Q: The target is nucleoside 2-deoxyribosyltransferase from Alphaproteobacteria.

Target sequence: MRRIYLAGPDVFLPDPQAQAQAKKALCARYRFAGVFPLDGGLDLSGLSPFQAGLAIARANEELMRSADLMIANATPFRGPSLDAGTAYEMGFMRALGKPVLAYANVVGSYAERVAALSGQPLARSPAGHLVDDRGMAVEAFDMADNLMIVGAVEASGAKLVLAGVPAGAEHTDLTAFERCLEQVAQLFA

Starting minibinder: SEEKRIAKRVEKELDKLMDQADAYLDQMEEIAEETGDREKIEELMAKLEEVLEEIDEYVAENREYLEEYMFILVEILHEDYEDFLAKNR

The two are predicted to dock like this:
């Protein structure tokens, strides 16, 4: 049975295991085995926090090597962009030549989120580039996130799935995740 | 906790058994496609049926520790074997 690595900030939820079980049940209905970060367990006893972090990173890379594809929760997390660990994992799977699918529980473009978080509209530089309140260029490719993230999904023959969700459901709603599973089923048909 | 530790062990053991069954089914499907050697297929079928019986017994013994997705995966494994039997009768 093919294995899906379930990347995302879901591991930081108050109840990450409930989310993992919900995603795994959905994967199973589509005939895939969902693999959540740290599945298979890891003994961290006796390790410093730094050593534990390194051990977790290595273990998750082994899980990704064992998986056939990825579905990433790319919902903006602690900023205008997806979780940095998730972005790294998307790059890791992409380099292994494995399909990378993703969803985000947000609508609109990356540039719109940068403007919203700064509290003021983006300006244009004399050269015509969109800039933030510090004059830093803001990419404006009409993409929901960084071009490397969207590009990884497109290179997999898939589309980044966007969904508007009720307030407070941004990190748990699985409607867009199911749309990713529909794409997976088509790619592996 | 003790229940959490048991549930993790049950998940690992069931995953091992299911990997073994998947491996037998994959070999049977490959042989059926390449050569059609019925003696080799029947030998592997006997091994697969033994593992499926182990899986069913293990599930029955540990039902309270199994999550919904585990039951779905076991059901799919049985369906895949039944599909093989129908296709290669």
């Amino acid at each position: 049975m093919r294995r899906i690595y379930l990347a995302g900030p879901d591991v930081f939820l108050p109840d990450p295991q409930a989310q993992a079980q919900a995603k795994k049940a959905l994967c199973a209905r589509y005939r895939f085995a969902g693999v959540f970060p740290l599945d298979g367990g890891l003994d961290l006893s006796g390790l410093s926090p730094f050593q534990a972090g390194l051990a977790i990173a290595r273990a998750n890379e082994e899980l990704m090597r064992s998986a056939d594809l990825m579905i990433a929760n790319a919902t903006p997390f602690r900023g205008p962009s997806l979780d940095a660990g998730t972005a790294y994992e998307m790059g890791f799977m992409r380099a292994l030549g494995k399909p990378v699918l993703a969803y985000a529980n947000v609508v609109g473009s990356y540039a719109e989120r940068v403007a919203a978080l700064s509290g003021q509209p983006l300006a244009r530089s004399p050269a015509g580039h969109l800039v933030d309140d510090r004059g830093m260029a803001v990419e404006a490719f009409d993409m929901a996130d960084n071009l490397m993230i969207v590009g990884a999904v497109e290179a997999s023959g898939a589309k980044l799935v966007l969904a508007g969700v009720p307030a407070g459901a941004e990190h748990t709603d699985l409607t867009a995740f199911e749309r990713c599973l529909e794409q997976v089923a088509q790619l592996f048909a | 906790s003790e229940e959490k530790r048991i549930a993790k062990r049950v998940e690992k053991e069931l995953d091992k058994l299911m990997d073994q069954a998947d491996a037998y089914l994959d070999q049977m499907e490959e042989i059926a496609e390449e050569t059609g050697d019925r003696e080799k297929i029947e030998e592997l079928m006997a091994k697969l049926e033994e593992v499926l019986e182990e899986i069913d017994e293990y599930v029955a013994e540990n039902r309270e520790y199994l999550e919904e997705y585990m039951f779905i995966l076991v059901e799919i494994l049985h369906e895949d074997y039944e599909d093989f039997l129908a296709k290669n009768r």

A: Every structure and binding effect discussed here is a computed prediction, not a measurement.

Q: What does I72R, in the binder's third helix, do?

A: Predicted affinity is higher, and this design becomes the parent. I72 rests against target A28, whereas the arginine sits near target R31, an unpromising pairing of positive charges. The benefit may be indirect, since binder D15 and D19 gain salt bridges to target R3.

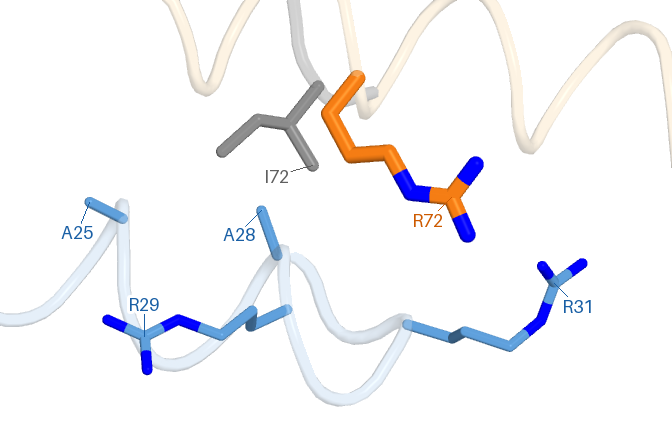
I72R beside target A28 and R31, with the old side chain gray, the new one orange and target residues blue. Here and below, any dashes link polar atoms that lie close in one sampled model; some don't hold up in repeat predictions, and the text doesn't count them.

Q: What about E67D, in the loop before that helix?

A: It is predicted to be neutral, so the parent stays. E67 only grazes target Q21, and the shorter aspartate makes no lasting contact. Other contacts rearrange, including the loss of binder E11's salt bridge to target K24, with no net effect.

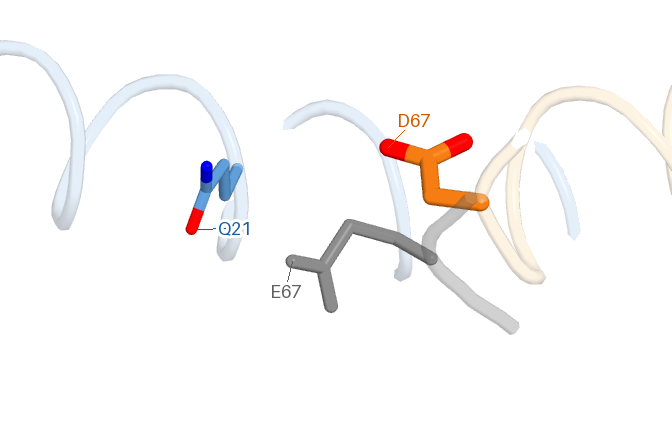
E67D near target Q21.

Q: And E67P at the same spot?

A: Predicted affinity is again about the same, and E67 stays. Proline brushes target Q21 as lightly as glutamate does, which suggests that this position contributes little.

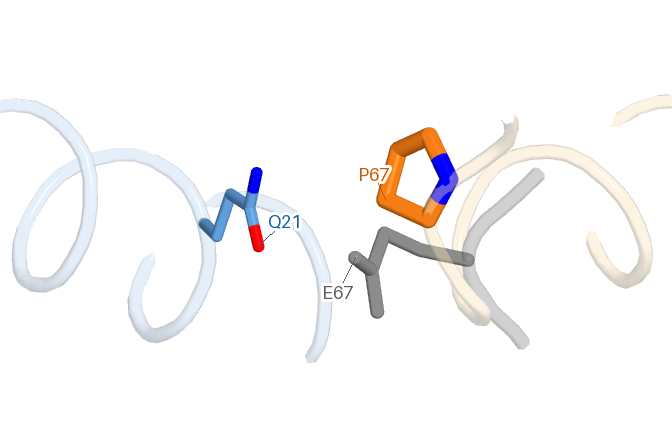
E67P near target Q21.

Q: How does M70Y, in the third helix, fare?

A: The modelled interface deteriorates, so M70 is kept. Neither side chain touches the target consistently, leaving no direct explanation. The bulkier ring may disturb the binder's fit, as the salt bridges from binder E11 to target K24 and from binder D15 to target R3 disappear.

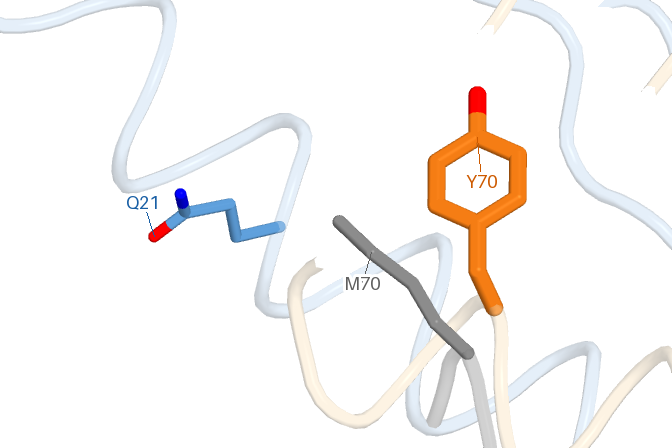
M70Y with target Q21.

Q: What happens with Y69L, one position earlier?

A: It is predicted to be strongly deleterious and is dropped. Y69 hydrogen-bonds to target Q21 and lies across Q21, K24 and A25 on a target helix. The leucine variant cannot be placed reliably, so its contacts are unknown, but leucine offers neither a broad ring nor a polar group.

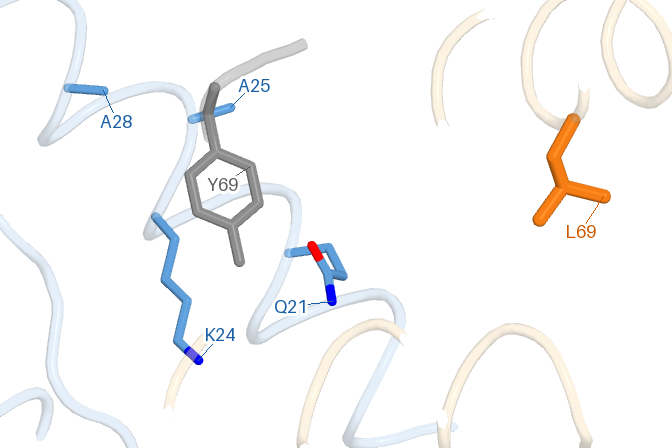
Y69L, overlaid on the parent's pose, with target Q21, K24, A25 and A28.

Q: The next round combines K4M and K12D in the first helix with Y69W. What follows?

A: The modelled interaction gets stronger, and all three pass into the new parent. Tryptophan keeps the hydrogen bond to target Q21 and covers the same residues with a larger ring. D12 retains the lysine's hydrogen bond to the backbone of target G40 and nestles against that glycine, despite the negative charge of target D39 nearby. Position 4 has no persistent contact before or after.

Binder K8 also gains a salt bridge to target D39, while coming near the positive K24, and binder E11 gains a hydrogen bond to target Q21. No single mutation can be given the credit.

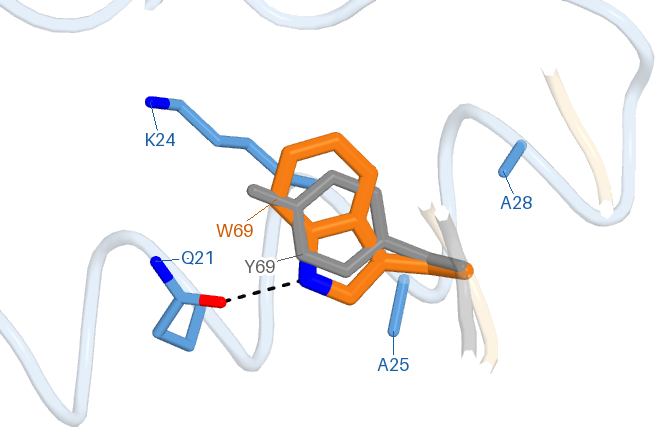
Y69W with target Q21, K24, A25 and A28.

Q: What does D15F do in the first helix?

A: Predicted affinity is much lower, so D15 stays. The aspartate forms a salt bridge with R3 on a target strand, whereas phenylalanine only skims R3 and A33. The hydrogen bonds from binder E11 and D12 also go. This spot seems to need charge pairing more than hydrophobic bulk.

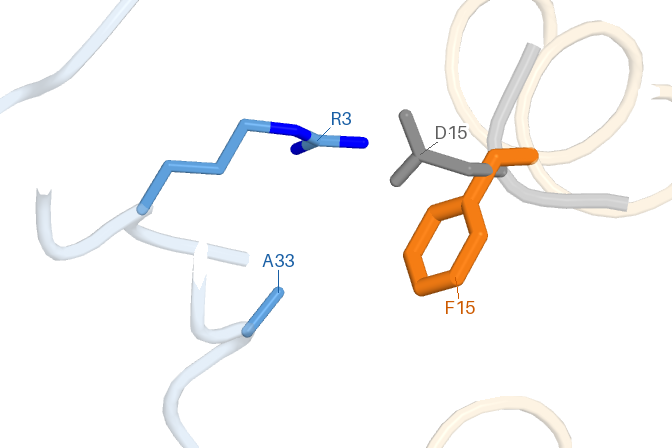
D15F with target R3 and A33.

Q: And L73I, in the third helix?

A: The modelled interface deteriorates sharply, and leucine is retained. L73 fits against target M1, A28 and A33. Isoleucine trades A33 for R31, and the binder shifts. New polar contacts form, but the links from binder K8 to target D39 and from binder E11 to target Q21 break. Isoleucine is the same size but branches closer to the backbone, so shape probably matters here.

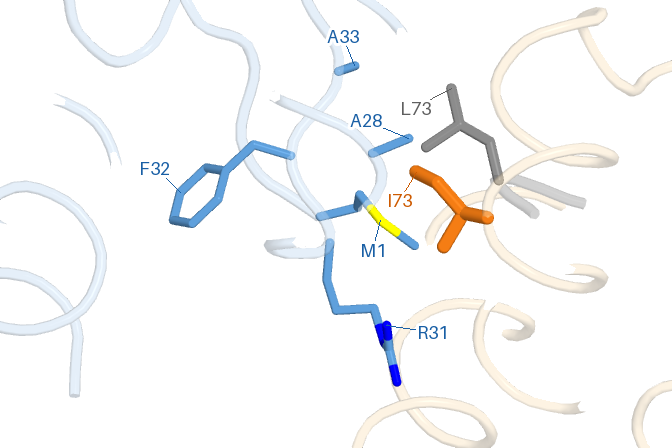
L73I among target M1, A28, R31 and A33.

Q: How do K8R, E11T and D19Y, all in the first helix, fare together?

A: The modelled interaction gets weaker, and none is kept. R8 leans on target Q17 instead of pairing with D39. T11 loses the glutamate's bonds to target Q21 and K24. Y19 lies against target R3 and S66, where D19 by now only grazes R3. The lost polar contacts plausibly outweigh the added packing, but the effects cannot be separated.

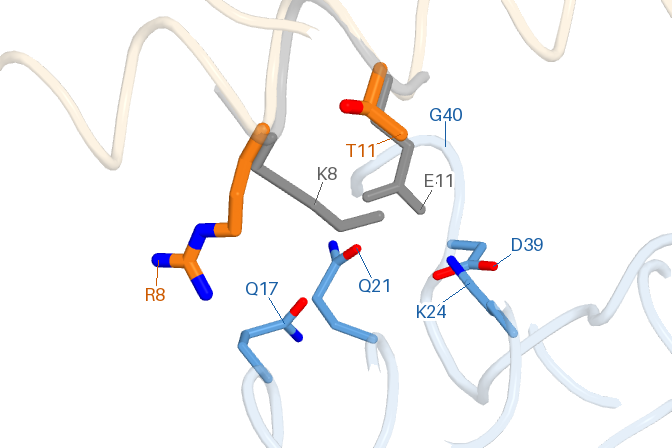
K8R and E11T with target Q17, Q21, K24 and D39.

Q: What about D19M alone?

A: The modelled interface improves, making this the parent. Methionine replaces a marginal contact with packing against target R3. Its flexible, nonpolar side chain may suit the arginine's hydrocarbon stem, while binder D15 still pairs with the charge.

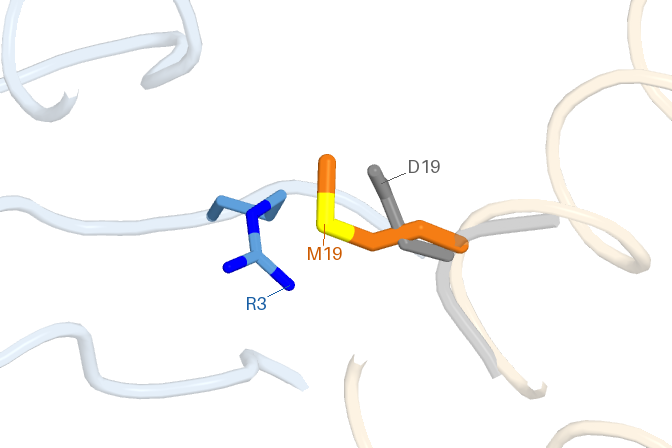
D19M beside target R3.

Q: What does L73F do?

A: Predicted affinity is far lower, so the parent is unchanged. The ring keeps target M1 and A28 and reaches R31 and F32, but loses A33. The binder moves, again breaking the links from its K8 to target D39 and its E11 to target Q21. Touching more residues does not appear to make up for the altered fit.

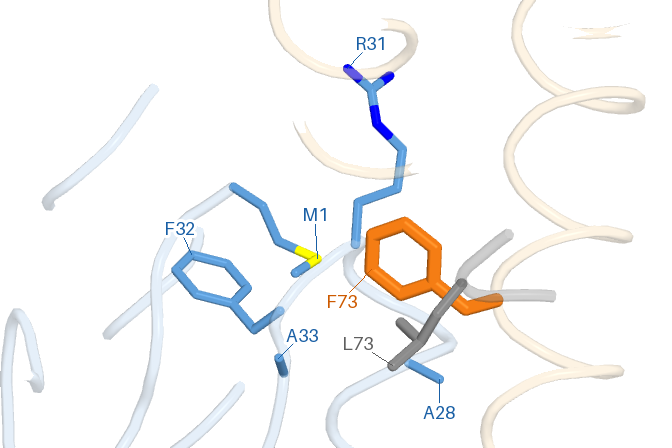
L73F among target M1, A28, R31, F32 and A33.

Q: And W69M, also in the third helix?

A: The modelled interaction gets much weaker, and tryptophan stays. Methionine still meets target K24 and A25, but loses both the hydrogen bond and the packing with Q21. Taken with Y69L, this suggests a need for a broad aromatic side chain that can hydrogen-bond.

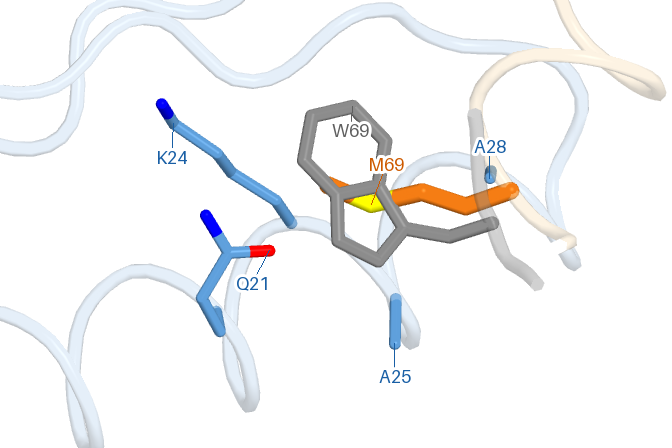
W69M with target Q21, K24 and A25.

Q: How does E11K, in the first helix, turn out?

A: It is predicted to be highly deleterious and is discarded. E11 hydrogen-bonds to target Q21 and pairs with K24, though it lies near the negative D39. Lysine retains only a faint contact with Q21, and binder K8 loses its bridge to target D39. Reversing the charge probably unsettles this whole polar network.

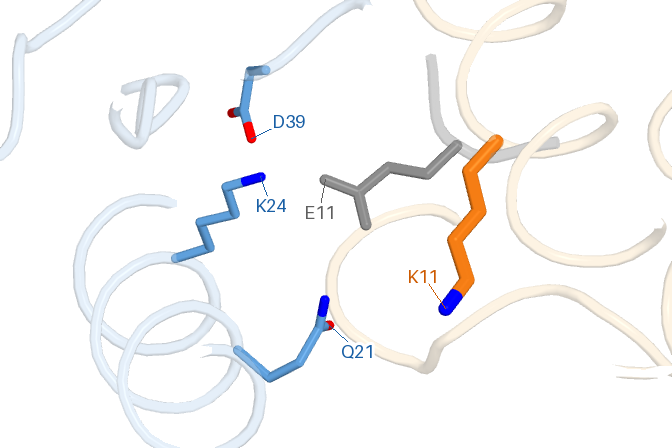
E11K with target Q21, K24 and D39.

Q: What about D12E and D22Y, in the first helix, together with L73I?

A: Predicted affinity is much lower, and none is carried forward. E12 still touches target G40, but its backbone hydrogen bond moves to G41. Y22 keeps the aspartate's contact with target M1 but loses the hydrogen bond to its backbone. I73 touches M1 without A28 or A33, and the bridge from binder K8 to target D39 goes. L73I alone is already costly in the predictions, so the other two mutations cannot be judged.

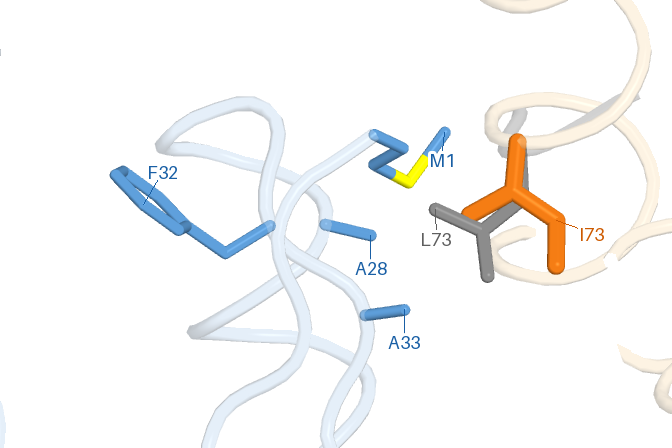
L73I with target M1, A28 and A33.

Q: And L73Y?

A: The modelled interface deteriorates severely, so L73 remains. No dependable binding arrangement emerges to compare with leucine's contacts at target M1, A28 and A33. As with isoleucine and phenylalanine, a mismatch in shape is a plausible cause.

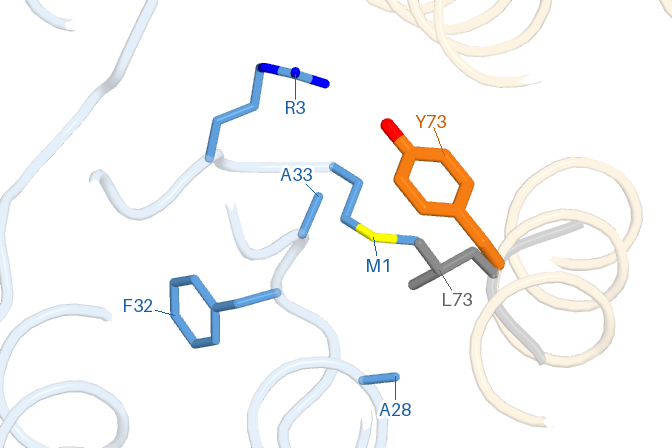
L73Y with target M1, A28 and A33.

Q: Which design is best overall?

A: The parent established by D19M, which also carries K4M, K12D, Y69W and I72R. Its predicted affinity is far higher than the starting design's, and its interface is modelled with confidence.

Final sequence: SEEMRIAKRVEDELDKLMMQADAYLDQMEEIAEETGDREKIEELMAKLEEVLEEIDEYVAENREYLEEWMFRLVEILHEDYEDFLAKNR

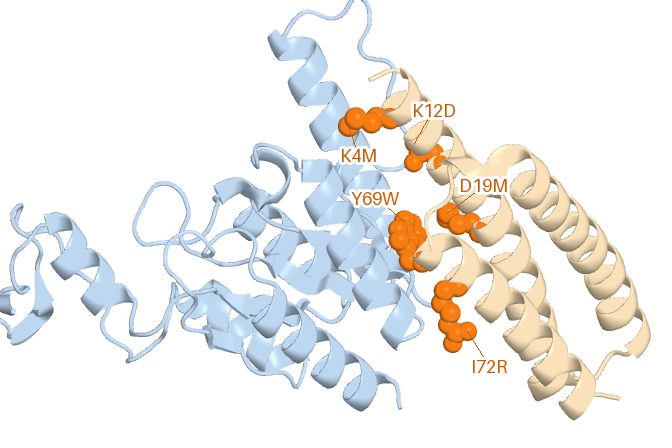
The final complex, with the target pale blue, the binder pale orange and side chains that differ from the start as orange spheres.

Q: What does this target want from a binder?

A: The predictions favor two helices with complementary roles. On the binder's third helix, position 69 needs a large hydrogen-bonding aromatic over target Q21, K24 and A25, and position 73 needs leucine against target M1, A28 and A33. Arginine is preferred to isoleucine at 72, for unclear reasons. Binder I76 packs against target M1 and R31, and binder E79 and D80 pair with R31, though these three are untested.

On the first helix, the predictions favor acidic residues at 11, facing target Q21 and K24, and at 15, facing target R3, with methionine at 19 alongside R3. Binder K8 pairs with target D39, while binder D12 and D22 hydrogen-bond to the target backbone at G40 and M1, although their separate contributions are unresolved.

The changes to avoid are leucine or methionine at 69, isoleucine or the aromatics phenylalanine and tyrosine at 73, tyrosine at 70, and giving up the negative charge at 11 or 15.